Our target was a glycosyltransferase subfamily 4-like N-terminal domain-containing protein from Candidatus Amesbacteria: MKVICIDARFWGIGDTGIGRYTENLIDNLPTANNIRLILLVSAKAVTEPKLEKFEKYVIYNHPYSIASFIETHLALFKIKPDLFHATNLSVPVLWPGKIVVTIHDLIKHYSRGLANTTRHPAVYWLKYLEYLILVRLAIFRAAHIIVPANYWKDILIGKYKLDPQKVSVTYEGVFNLRG

We began with this 71-residue minibinder: SDAEDIIALIKLAVAGAGSSAGALQIVQYAKAVLKALGEDDDEDDEEYEEALEKLEEMEEKYEREVRRERQ

A model of the two together, with the target as the first chain:
């Protein structure tokens, strides 16, 4: 019996890339007798009819908070899945198991020169530094990396000198960056 | 075996997919999961390699279908 845990806290937030990705992934997941799926969900999603068939584990704190970071680690130490799928860059890096991470894009790498109308410049650079750290932690920790297009795969491998076998492309059914 | 059961499940899920893009997504996700699970040295099972080959064939099929539908 394999136990797979997926971060579904962004399910139902359909006007974001992460939200659309998460909805498409979960809506297309198969079920099997030899695979136990556990979804990390927000409290709001517990009663969602479309998620009723799934085993759920509630994370109560807001995503990206320090409390949520801790709560996610505690959840994984309790669940002890064979694989955790982090659907965003907030990767529970202190949990020692196998993690697959989806990196939706590297737009912040390219937008730093185009975003000359952001708020305060110091806030912009602090957020950019945070982003760079999260990307490196995700890459360091991941057993495997998923990206939405060959364009992002090539950029990620080139920028971080990754083994191409560590990076896979999945279509998200959204902006299709190659077609 | 686990790998064979996964392949059978993926074939069933793909048959139930509402689009070629959905089918492709399922196959590609299954490949990523199998690669992550097979990274362990204790998992040098020939079955995982065979399953990955079957998923690669399915991926090529649906990539062609998606490409055709977008033209």
């Amino acid at each position: 019996m394999k136990v797979i845990c997926i971060d579904a806290r962004f399910w139902g937030i359909g006007d974001t890339g992460i939200g659309r990705y998460t909805e498409n992934l979960i809506d297309n997941l198969p079920t099997a007798n030899n695979i136990r799926l556990i979804l990390l969900v927000s409290a709001k999603a517990v009663t969602e009819p479309k998620l009723e068939k799934f085993e759920k584990y509630v994370i109560y704190n807001h995503p990206y908070s320090i409390a949520s970071f801790i709560e996610t680690h505690l959840a994984l130490f309790k669940i002890k899945p064979d694989l955790f799928h982090a659907t965003n860059l907030s990767v529970p890096v202190l949990w020692p198991g196998k993690i697959v991470v989806t990196i939706h894009d590297l737009i912040k790498h390219y937008s730093r020169g185009l975003a000359n109308t952001t708020r305060h410049p110091a806030v912009y650079w602090l957020k950019y530094l945070e982003y760079l750290i999260l990307v490196r932690l995700a890459i360091f920790r991941a057993a495997h990396i998923i990206v939405p297009a060959n364009y992002w795969k090539d950029i990620l491998i080139g920028k971080y000198k990754l083994d191409p076998q560590k990076v896979s492309v999945t279509y998200e059914g959204v902006f299709n960056l190659r077609g | 075996s686990d790998a064979e059961d996964i392949i059978a499940l993926i074939k069933l899920a793909v048959a139930g997919a509402g689009s070629s893009a959905g089918a492709l997504q399922i196959v590609q996700y299954a490949k990523a999961v199998l690669k992550a699970l097979g990274e362990d040295d204790d998992e040098d099972d020939e079955e995982y390699e065979e399953a990955l080959e079957k998923l690669e064939e399915m991926e090529e099929k649906y990539e062609r279908e998606v490409r055709r539908e977008r033209q």

Everything we say about binding comes from computed structures and outcomes, with nothing measured.

Let's start with the site. The binder's first helix lay along a target loop, from P30 to I35. Its second helix crossed the target's helical residues L25 and N28 and strand residues L83, H85, I146 and T170, ending near K98. Each mutant was made from, and compared with, the best design so far, which we'll call the template.

## Mutant 1: L24→Y

Binder L24, in the second helix, grazed target Y171. In the prediction, L24→Y seemed to hurt binding. No reliable pose emerged, so we could only suspect that the larger ring fitted poorly.

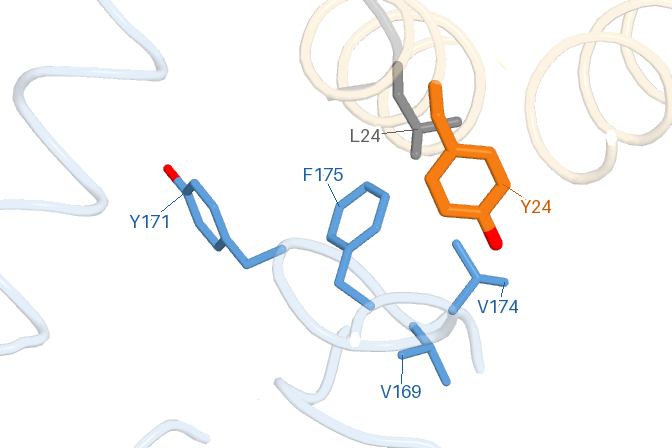
L24→Y near target V169, Y171, V174 and F175, with the old side chain gray, the new one orange and target residues blue. Here and below, any dashes link polar atoms that lie close in one sampled model; the discussion ignores those that don't recur across predictions.

## Mutant 2: L12→Q and D40→G

Binder L12, in the first helix, had no steady target contact, while loop residue D40 brushed target K98. With both replacements, the model suggested, the binder might well bind more avidly, and this became the template. Neither new residue held a contact. Binder V33 gained packing against target L83, while binder L9 lost target T31 and binder A36 lost its hydrogen bond to K98. Glycine may have relaxed the loop, but neither replacement was tested alone.

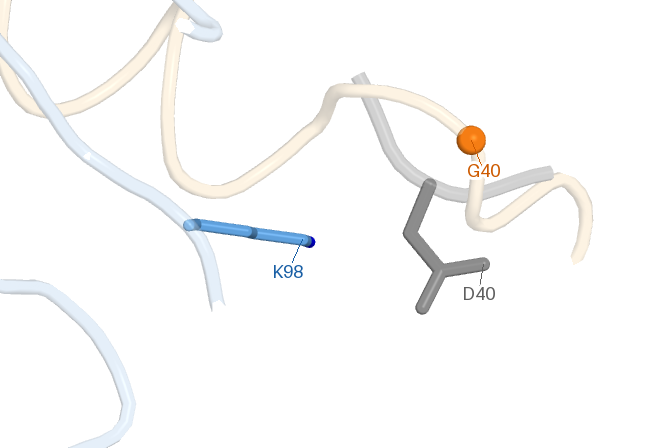
D40→G beside target K98.

## Mutant 3: D5→E

Binder D5, in the first helix, just reached target N34. The D5→E variant probably bound about equally, by prediction, so the template stayed. Glutamate kept the charge but found no steady partner.

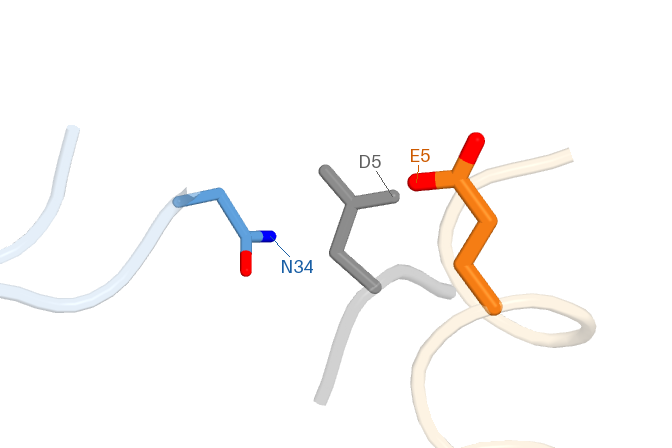
D5→E beside target N34.

## Mutant 4: D41→E

Binder loop residue D41 had no lasting target contact. D41→E seemed not to matter for predicted binding and was dropped. The longer side chain did form a salt bridge with target K98, but exposed charge pairs often gain little over staying in water, and perhaps that applied here.

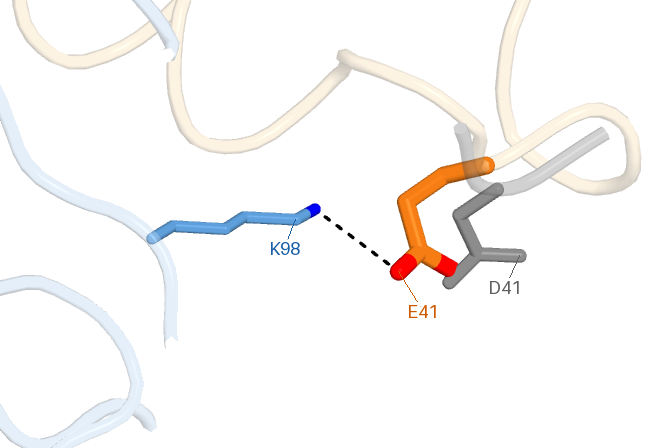
D41→E beside target K98.

## Mutant 5: D5→L

Now back to binder D5 and its light touch on target N34. With D5→L, the modelled binder might well bind less avidly, and it could not be placed with confidence. Since glutamate had been tolerated, this position likely preferred a polar side chain.

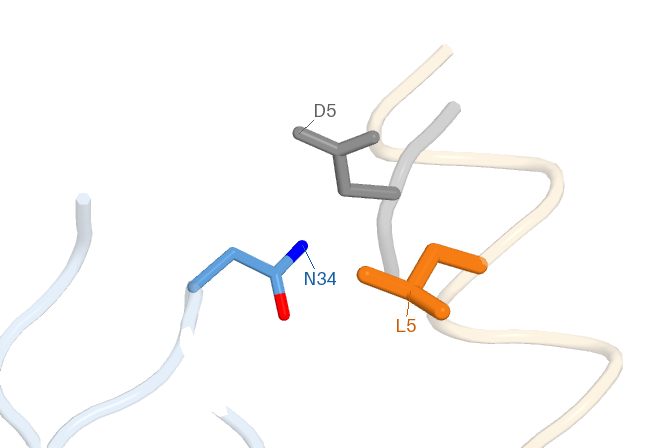
D5→L beside target N34.

## Mutant 6: A13→S

Binder A13, in the first helix, rested on target P30. The A13→S variant was predicted to bind about equally and was not kept. Serine still met P30, presumably being small enough to fit, although binder Q25 lost its packing against target Y171.

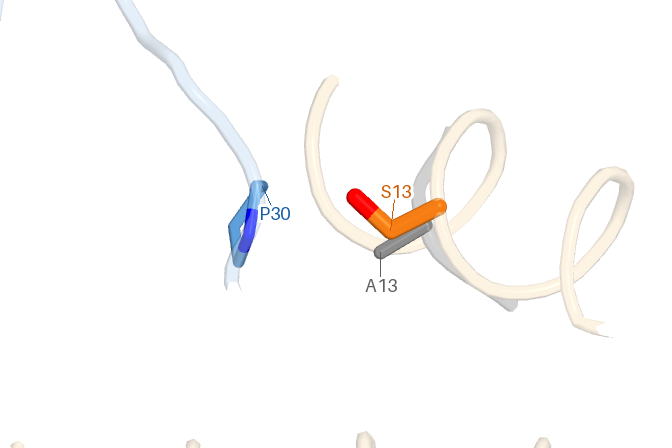
A13→S beside target P30.

## Mutant 7: Q28→W and A36→S

In the binder's second helix, Q28 lay against target T170, and A36 lightly touched target L83, K98, V100, A143 and H144. Together, the replacements seemed to hurt predicted binding badly, leaving no trustworthy pose. Tryptophan's bulk, serine's hydroxyl among partly hydrophobic neighbors, or both could have been responsible.

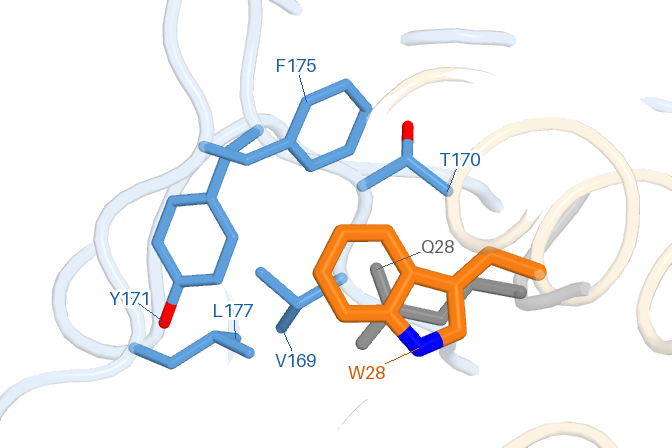
Q28→W near target V169, T170, Y171, F175 and L177.

## Mutant 8: G38→S

Binder G38, at the end of the second helix, skimmed target K98. With G38→S, the modelled binder might well bind just as before, so the template stood. Serine likewise only skimmed K98, and a new salt bridge from binder D2 to target K2 brought no evident benefit.

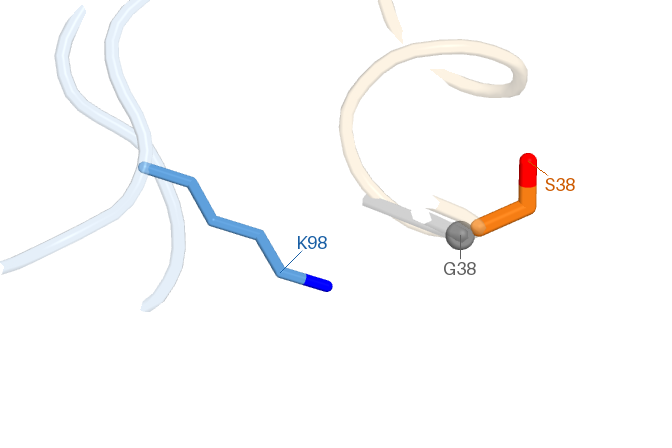
G38→S beside target K98.

## Mutant 9: Y29→H

Binder Y29, in the second helix, nestled against target L25, H85 and I146 and hydrogen-bonded to H85. The Y29→H variant probably bound far worse, the prediction indicated. There was no dependable pose to inspect, but a smaller, more polar ring plausibly could neither fill that hydrophobic space nor reproduce the hydroxyl's reach.

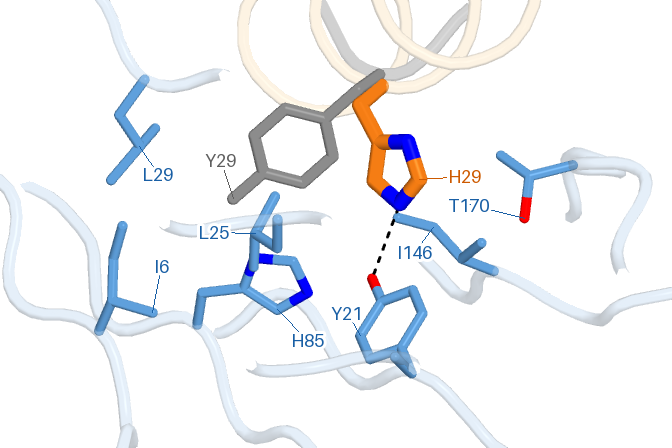
Y29→H among target residues including L25, H85 and I146.

## Mutant 10: A36→L

Recall that binder A36 sat close to target L83, K98, V100, A143 and H144. A36→L seemed to hurt computed binding severely, and no convincing pose remained. With neighbors all around, there was likely too little room for leucine.

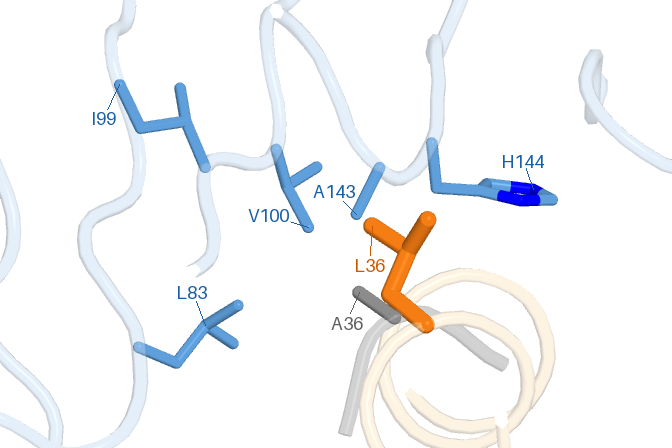
A36→L laid onto the earlier design's pose, near target L83, I99, V100, A143 and H144.

## Mutant 11: Q25→F

Binder Q25, in the second helix, hydrogen-bonded to the backbone of target Y171 and leaned on Y171 and F175. With Q25→F, the binder might well bind more avidly, according to the model, and we had a new template. The ring packed instead against target L25, N28 and T170. Burying nonpolar surface there apparently outweighed the lost hydrogen bond.

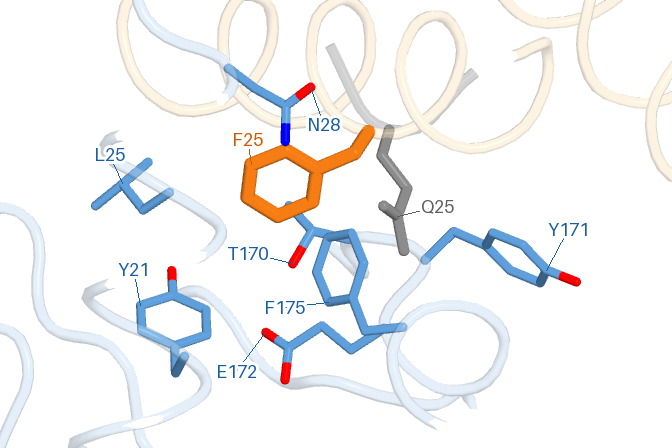
Q25→F among target residues including L25, N28, T170 and Y171.

## Mutant 12: D2→I and Q12→A

In the first helix, binder D2 now made a salt bridge with target K2, while binder Q12 had no steady partner. This variant probably bound about equally in the model and was set aside. Neither new residue engaged the target, though binder F25 gained target Y21. Unless opposing effects cancelled, the salt bridge was worth little.

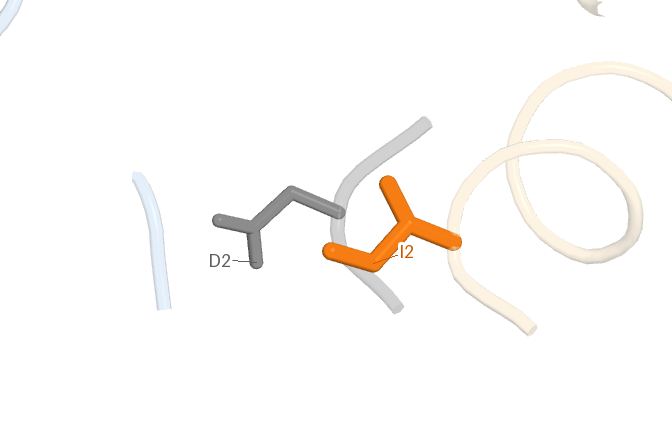
D2→I, with the old binder laid onto the new pose and no target residue close enough to draw.

## Mutant 13: I6→F and G22→D

Binder I6, in the first helix, grazed target I35, and binder G22, in the second, grazed target N28. The pair seemed to help predicted binding, and both entered the template. F6 still only grazed I35, but D22 packed against N28, while binder F25 traded N28 for target Y21. A closer fit along that target helix was one possible reason, though we could credit neither replacement separately.

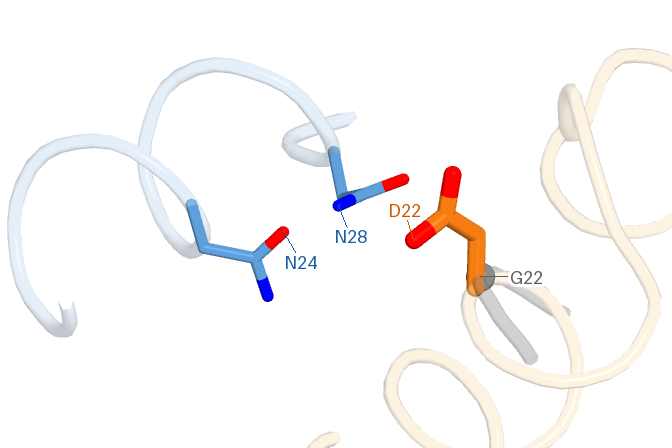
G22→D beside target N24 and N28.

## Mutant 14: D5→E

Binder D5 still made only slight contact with target N34. With D5→E in this newer template, the modelled binder might well bind just as before. Glutamate now hydrogen-bonded to N34, apparently to little advantage, and was not carried forward.

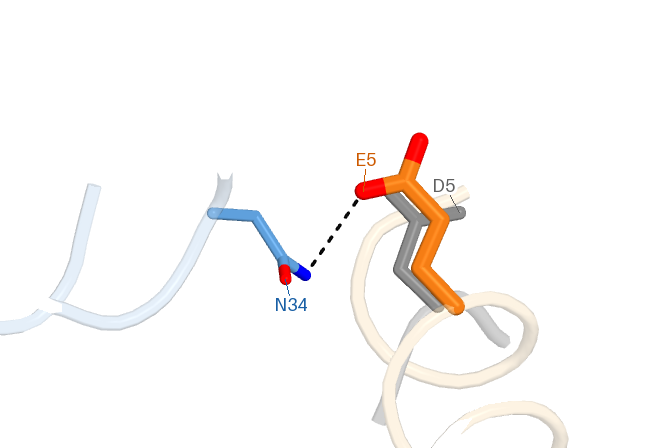
D5→E next to target N34.

## Mutant 15: L9→F

Binder L9, in the first helix, lay against target P30, A32 and I35. The L9→F variant probably bound better, as computed, and became the template. Phenylalanine kept those partners and added target L29, likely filling the loop's hydrophobic surface more completely. Elsewhere, binder D2 gained a salt bridge to target K2 and binder D5 a backbone hydrogen bond to target N34, while binder V33 and A36 lost packing against target L83.

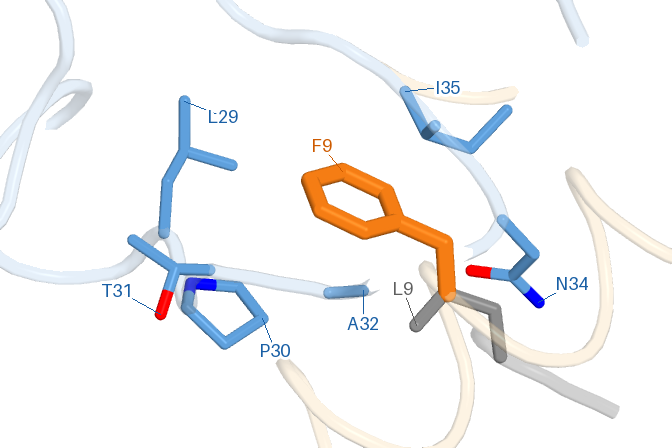
L9→F among target residues including L29, P30, A32 and I35.

## Mutant 16: V33→L

Binder V33, in the second helix, now only brushed target I4 and L83. V33→L seemed not to matter for predicted binding, so valine stayed. Leucine packed against target L83 and V100, and the contacts did not explain why that brought no gain.

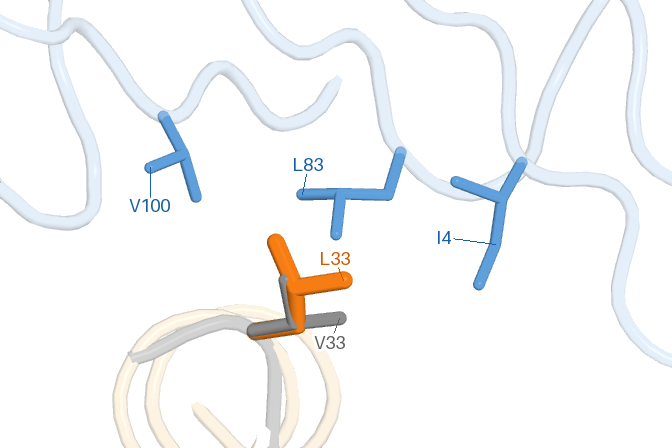
V33→L near target I4, L83 and V100.

## Mutant 17: A13→I and F25→W

Binder A13 rested on target P30, and binder F25 on target Y21, L25, T170 and E172. With both replacements, the modelled binder might well bind far less avidly. I13 kept P30, while W25 met target L25, N28, T170 and F175. Binder D41 gained a salt bridge to target K98, but binder D5 and F6 lost target N34 and I4, respectively. Extra bulk at either position may have dislodged the first helix.

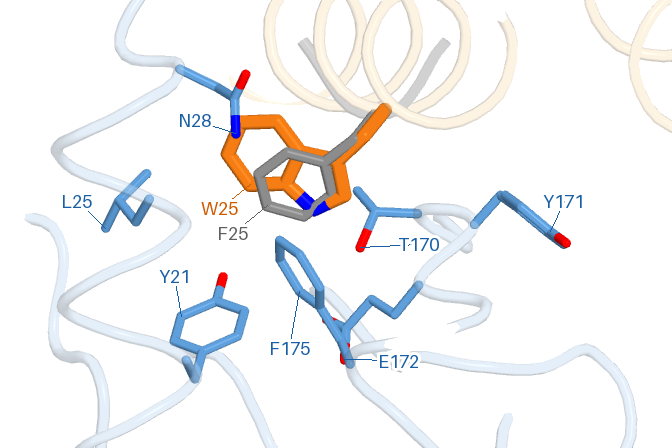
F25→W among target residues including Y21, L25, N28, T170 and F175.

## Mutant 18: Y48→K

Binder Y48, in the third helix, just reached target K2. The Y48→K variant probably bound about equally, by prediction, and was not kept. Lysine had no steady contact, suggesting a peripheral position. Binder V33 regained target L83, while binder F6 lost target I4 and I35.

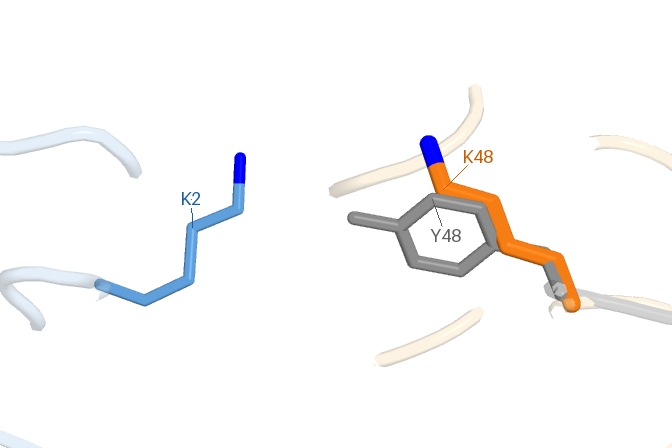
Y48→K beside target K2.

## What the predictions favored

The best design was mutant 15, carrying I6→F, L9→F, L12→Q, G22→D, Q25→F and D40→G. It had a confidently modelled interface and was predicted to bind far better than the start: SDAEDFIAFIKQAVAGAGSSADALFIVQYAKAVLKALGEGDDEDDEEYEEALEKLEEMEEKYEREVRRERQ

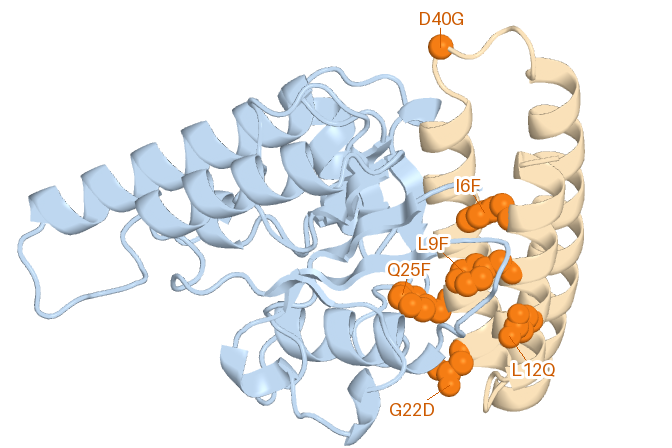
The whole final complex, with the target pale blue, the binder pale orange and side chains that differ from the start as orange spheres.

So what did this target want? The predictions favored well-fitted aromatic rings: binder F9 against target L29, P30, A32 and I35; binder F25 against target Y21, L25, T170 and E172; and binder Y29 against target L25, H85 and I146, with its hydrogen bond to H85.

Around these, they favored a polar residue at binder position 5, a small one at 13, leucine at 24 and alanine at 36, with Q28 retained against target T170 and Y171. Binder F6 with D22, and Q12 with G40, were supported only as pairs. Extra salt bridges and hydrogen bonds at the edges bought little.

They argued against leucine at binder positions 5 or 36, tyrosine at 24 and histidine at 29. Tryptophan at 25 or 28, isoleucine at 13 and serine at 36 also called for caution, though each was tested only alongside another replacement.